How does an antibody grip a surface that alternates between charge and grease? Our site, on a DUF2513 domain-containing protein from Pseudomonadota, offers an acidic stretch dotted with hydrophobic side chains, a basic patch, and a glycine-rich loop.

The target reads: MKRDWDTVRDILTKLESLPSTDHYLSLGDFELTDVSDAYAISYHMELLIEAGLVEGKMSRVLGGGPINFTATRLTWTGHEFLSL

Our starting antibody Fv reads: VH: DVQLQESGPSLVKPSQTLSLTCSVTGDKINVPSLSWIRKFPGNRLEYMGYVLFGELTYYNPSLKSRISITRDTSKNQYYLDLNSVTTEDTATYYCANENLDYWGQGTLVTVSA VL: DIVLTQSPATLSVTPGNSVSLSCRASQSIDDFLHWYQQKSHESPRLLIKFADLLDSGIPSRFSGSGSGTDFTLSINSVETEDFGMYFCQQNNQDPVTFGGGTKLEIK

Every structure and binding change here is a computational prediction rather than an observation. Numbering runs sequentially along each chain. Antibody residues are marked heavy-chain or light-chain; unmarked residues belong to the target.

We begin with heavy-chain Tyr50Phe + light-chain Asn92Ser. The tyrosine rests against Leu62 and hydrogen-bonds to its backbone; the asparagine bonds to Arg60. Computed binding holds about level, so the starting design remains the current lead. Phenylalanine keeps the packing, while serine hardly reaches Arg60. A new bond from heavy-chain Glu98 to Asn68 may offset the losses.

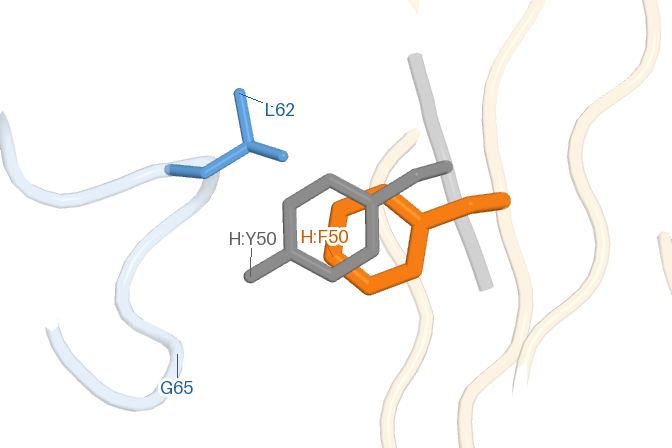
Heavy-chain Tyr50Phe, old side chain gray and new orange, with target Leu62 and Gly65 in blue. Here and below, any dashes link polar atoms that lie close in one sampled model; the text follows the consensus of the predictions, so the two can differ.

Round two tries heavy-chain Asn30Ser + light-chain Asp94Glu. The asparagine grazes Glu31, and the aspartate hydrogen-bonds to the Gly63 backbone. This pair underperforms in silico. The model cannot place the variant reliably, so contacts offer no explanation.

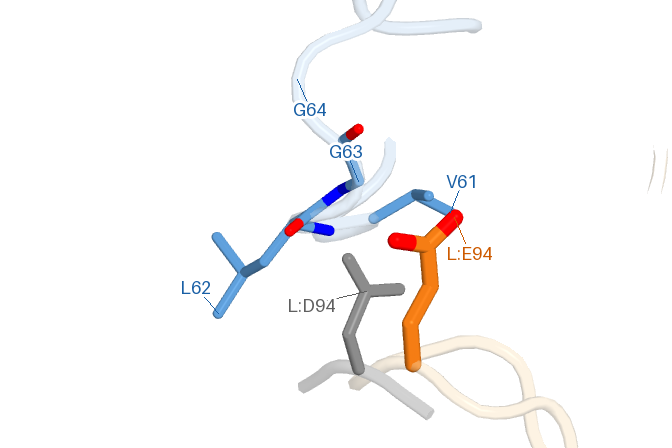
Light-chain Asp94Glu beside target Val61 through Gly64.

Next comes heavy-chain Phe53Leu + light-chain Asn91Asp. The phenylalanine lies across Leu32 through Val35; the asparagine skims Ser59 through Val61. The variant is predicted to bind more tightly and becomes the current lead. Leucine gives up Thr33 but holds the rest, heavy-chain Pro32 now meets Leu32, and aspartate only brushes Arg60. Easier packing or attraction to the arginine could be responsible.

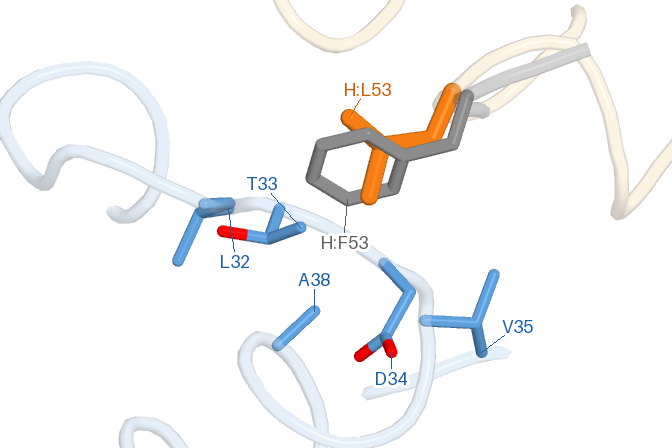
Heavy-chain Phe53Leu with target Leu32 through Val35.

On that background, consider heavy-chain Ile29Thr + light-chain Phe32Tyr. The isoleucine has no lasting target contact, whereas the ring lies against Lys57, Ser59 and Arg60. Computed binding goes up, and both mutations carry forward. Tyrosine preserves the packing and adds a hydrogen bond to the Met58 backbone. Threonine stays off the target, but neighbouring heavy-chain Lys28 gains a salt bridge to Asp29, so either mutation might contribute.

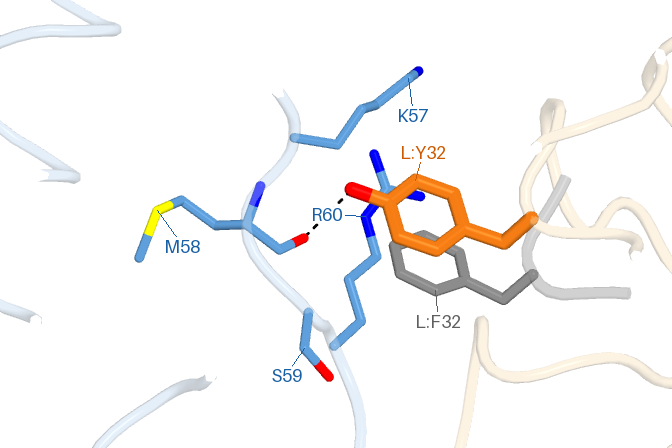
Light-chain Phe32Tyr with target Lys57 through Arg60.

Round five is heavy-chain Asp101Met + light-chain Asp94Leu. The first aspartate hydrogen-bonds to Tyr24; the second touches Leu62 and bonds to the Gly63 backbone. The modelled interaction gets weaker. Methionine finds no stable partner, and leucine settles against Val61. Neither side chain can replace those hydrogen bonds, which apparently outweigh contacts gained elsewhere.

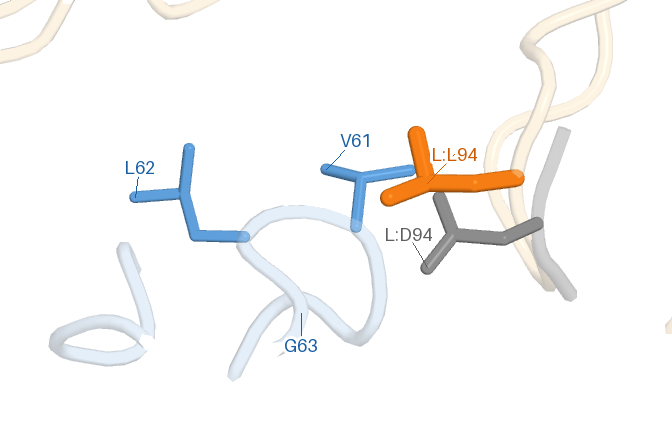
Light-chain Asp94Leu near target Val61, Leu62 and Gly63.

Now take light-chain Tyr32Leu + light-chain Asp91Gly. The tyrosine spans Lys57 through Arg60, and the aspartate just reaches Arg60. By the model, this variant is far less likely to bind. Both replacements make only glancing contacts. Losing the ring's broad face and backbone bond is the likelier cause, though glycine may also loosen its loop.

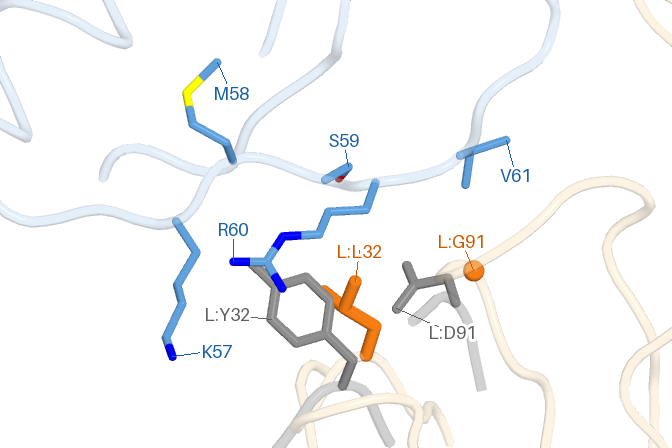
Light-chain Tyr32Leu + light-chain Asp91Gly with target Lys57 through Val61.

Round seven makes a single mutation, heavy-chain Leu53Asn, where leucine nestles against Leu32, Asp34 and Val35. It underperforms the current lead in silico. Asparagine keeps Asp34 and bonds to the Thr33 backbone, but abandons Leu32 and Val35. A hydrogen bond seems poor payment for that hydrophobic contact.

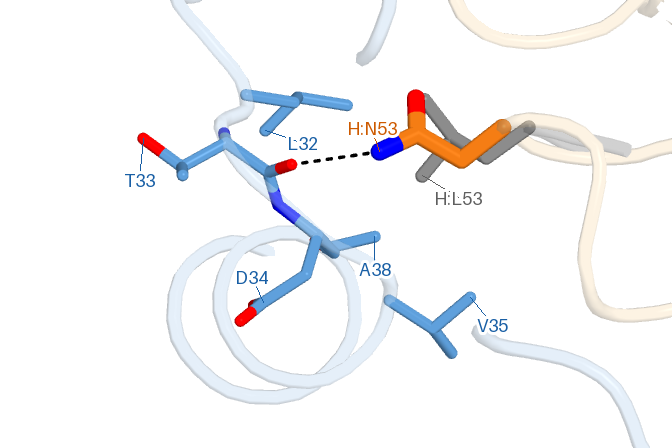
Heavy-chain Leu53Asn beside target Leu32 through Val35.

What about heavy-chain Pro32Ala + light-chain Tyr32Arg? Proline sits against Gly28 and Leu32, while tyrosine covers Lys57 through Arg60. Computed binding drops sharply. Both new residues scarcely meet the target, the antibody shifts, and hydrogen bonds to Tyr24 and Gly63 disappear. Arginine may be repelled by the basic patch, and alanine lacks proline's rigidity.

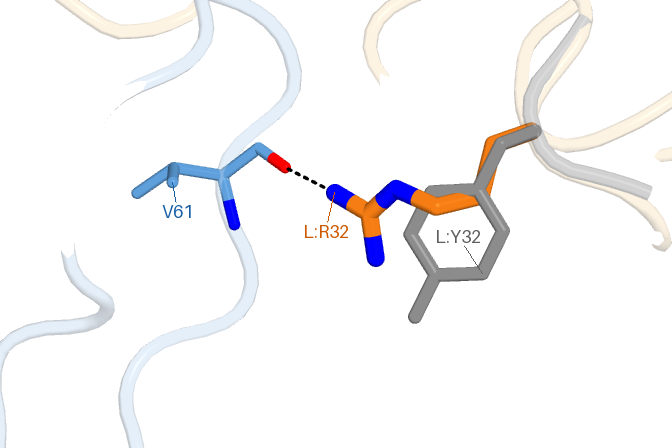
Light-chain Tyr32Arg near target Val61, with the old binder overlaid on the new pose.

With heavy-chain Leu53Ala, we return to the leucine touching Leu32, Asp34 and Val35. The variant is predicted to bind more weakly. Alanine retains Asp34 and Val35 but falls short of Leu32. Asparagine also loses that contact, which suggests that reaching Leu32 matters.

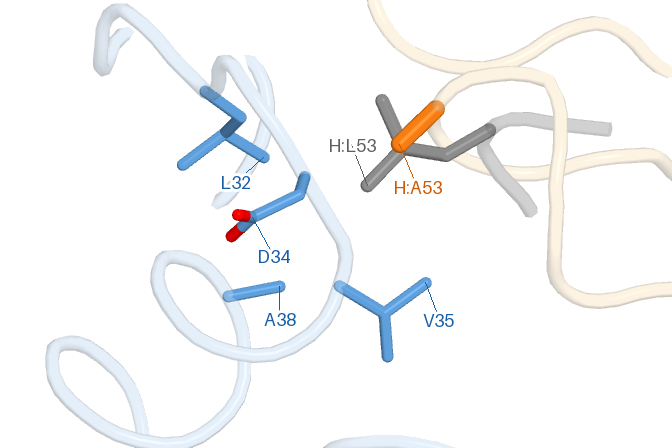
Heavy-chain Leu53Ala with target Leu32, Asp34 and Val35.

Round ten, heavy-chain Leu52Asp, replaces a leucine resting against Val35 and Pro66. It outperforms the current lead in silico and takes its place. The aspartate merely grazes Gly65 and Pro66. Elsewhere, heavy-chain Asn30 bonds to the Leu32 backbone, heavy-chain Lys28 trades its salt bridge for packing against Asp29 and Phe30, and some contact with Leu62 and Asp34 goes. The loops may settle more comfortably, but these contacts don't clearly explain the gain.

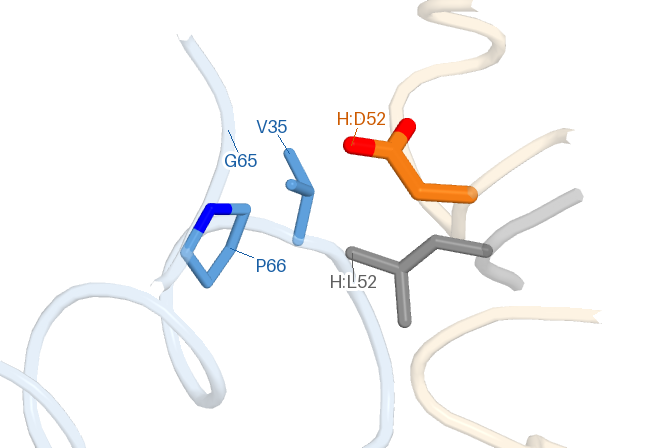
Heavy-chain Leu52Asp with target Val35, Gly65 and Pro66.

From there we try light-chain Tyr32Gln + light-chain Ser56Glu. Tyrosine presses on Lys57 and Arg60 and bonds to the Met58 backbone; serine skims Asp22 and His23. The modelled interaction gets much weaker. Glutamine bonds to Arg60, and glutamate to His23 and the Tyr24 backbone, yet heavy-chain Asp101 loses its bond to Tyr24. The new polar contacts probably cannot repay that loss and the missing ring.

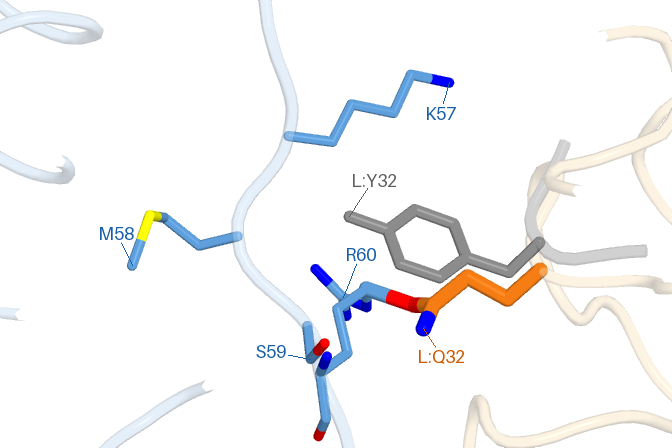
Light-chain Tyr32Gln beside target Lys57 through Arg60.

Round twelve brings heavy-chain Leu56Ile + light-chain Asp31Leu. The original leucine touches Gly64, and the aspartate forms a salt bridge with Lys57. Predicted binding falls steeply. The new leucine meets Lys57 without pairing its charge, light-chain Tyr32 slips from Lys57 to Ser59, and isoleucine only brushes the glycine-rich loop. The broken salt bridge is a plausible cause, though it isn't isolated.

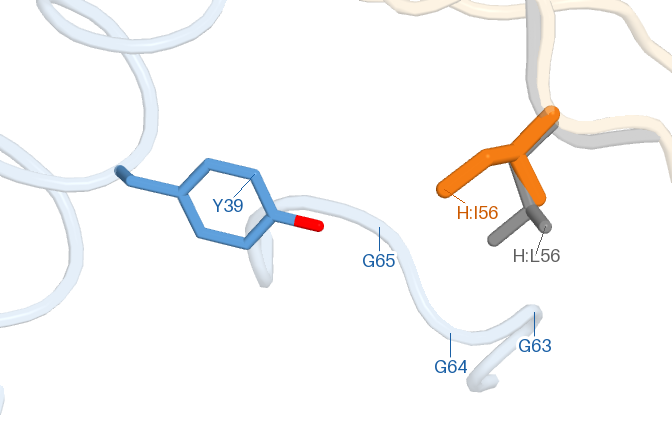
Heavy-chain Leu56Ile near target Tyr39 and Gly63 through Gly65.

Then comes heavy-chain Asn99Arg + light-chain Asp31Gly. The asparagine hydrogen-bonds to Ser26 and Asn68, while the aspartate pairs with Lys57. This variant underperforms badly in silico. Arginine simply leans on Ser26, and glycine makes no lasting contact. Stripping polar partners from both places likely explains the size of the drop.

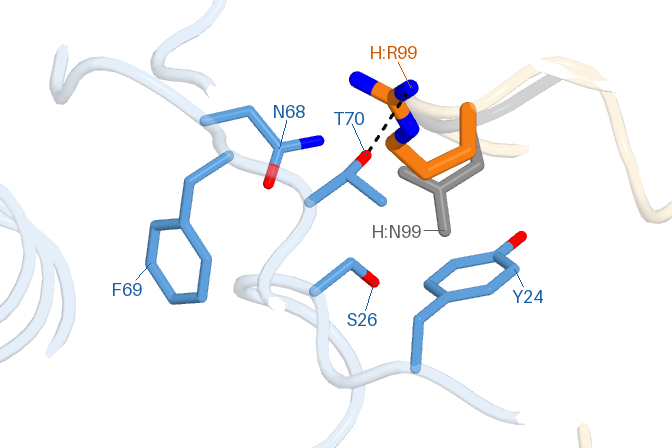
Heavy-chain Asn99Arg with target Tyr24, Ser26 and Asn68.

In heavy-chain Pro32Gly + light-chain Asp55Gly, we change a proline lying against Leu27, Gly28 and Leu32, and an aspartate bonded to Tyr24. The model makes binding less likely. The heavy-chain glycine hardly contacts Gly28, the light-chain glycine lets go, and some nearby packing vanishes. Lost contacts and added flexibility could both contribute.

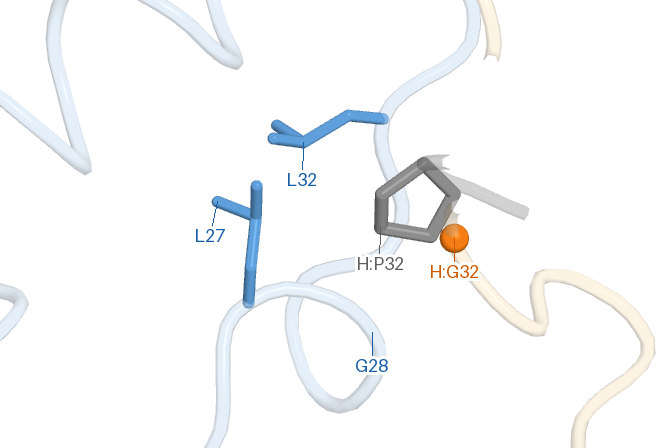
Heavy-chain Pro32Gly with target Leu27, Gly28 and Leu32.

Round fifteen, heavy-chain Leu34Trp, alters a residue with no persistent target contact. Computed binding goes down. Tryptophan also stays clear of the target, while heavy-chain Lys28 swaps its packing for the Asp29 salt bridge. Any effect is presumably indirect, with the bulky ring nudging the loop.

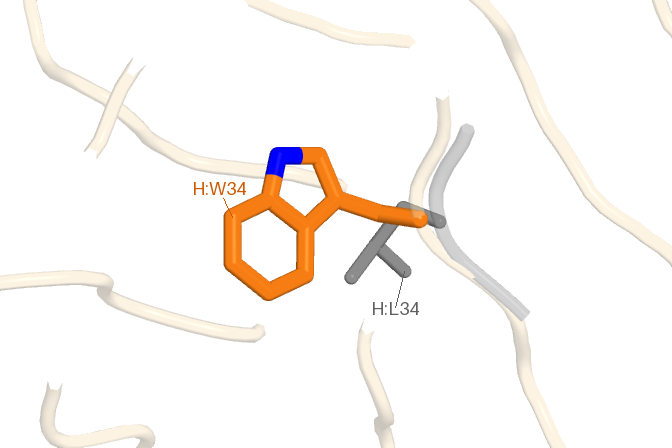
Heavy-chain Leu34Trp, with no target residue close enough to draw.

The best design overall is therefore the one from round ten, predicted to bind far more tightly than the start, with a confidently modelled interface. It carries heavy-chain Ile29Thr + Leu52Asp + Phe53Leu and light-chain Phe32Tyr + Asn91Asp.

Its sequence is: VH: DVQLQESGPSLVKPSQTLSLTCSVTGDKTNVPSLSWIRKFPGNRLEYMGYVDLGELTYYNPSLKSRISITRDTSKNQYYLDLNSVTTEDTATYYCANENLDYWGQGTLVTVSA VL: DIVLTQSPATLSVTPGNSVSLSCRASQSIDDYLHWYQQKSHESPRLLIKFADLLDSGIPSRFSGSGSGTDFTLSINSVETEDFGMYFCQQDNQDPVTFGGGTKLEIK

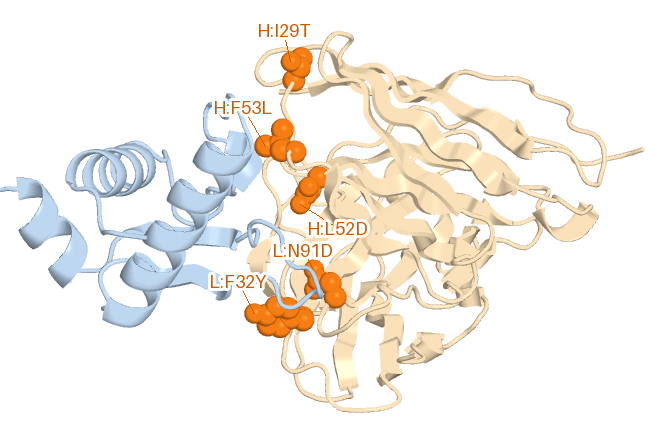
The final complex, target pale blue and binder pale orange, with side chains that differ from the start as orange spheres.

So what does this target want? At the basic patch, the predictions favor light-chain Tyr32, with a ring for packing and a hydroxyl for the Met58 backbone, beside light-chain Asp30 and light-chain Asp31 pairing with Arg60 and Lys57. Around Leu32, they favor nonpolar contact from heavy-chain Leu53 and heavy-chain Pro32, although heavy-chain position 52 does better with aspartate than leucine. Short polar side chains complete the modelled interface: heavy-chain Asn99 for Ser26 and Asn68, heavy-chain Asp101 and light-chain Asp55 for Tyr24, and light-chain Asp94 for the glycine-rich loop's backbone.

Much of this evidence comes from paired mutations. With that caution, the predictions argue against removing the tyrosine ring, exchanging those aspartates for hydrophobic residues or glycine, making heavy-chain position 53 tiny or polar, and adding bulk at heavy-chain position 34.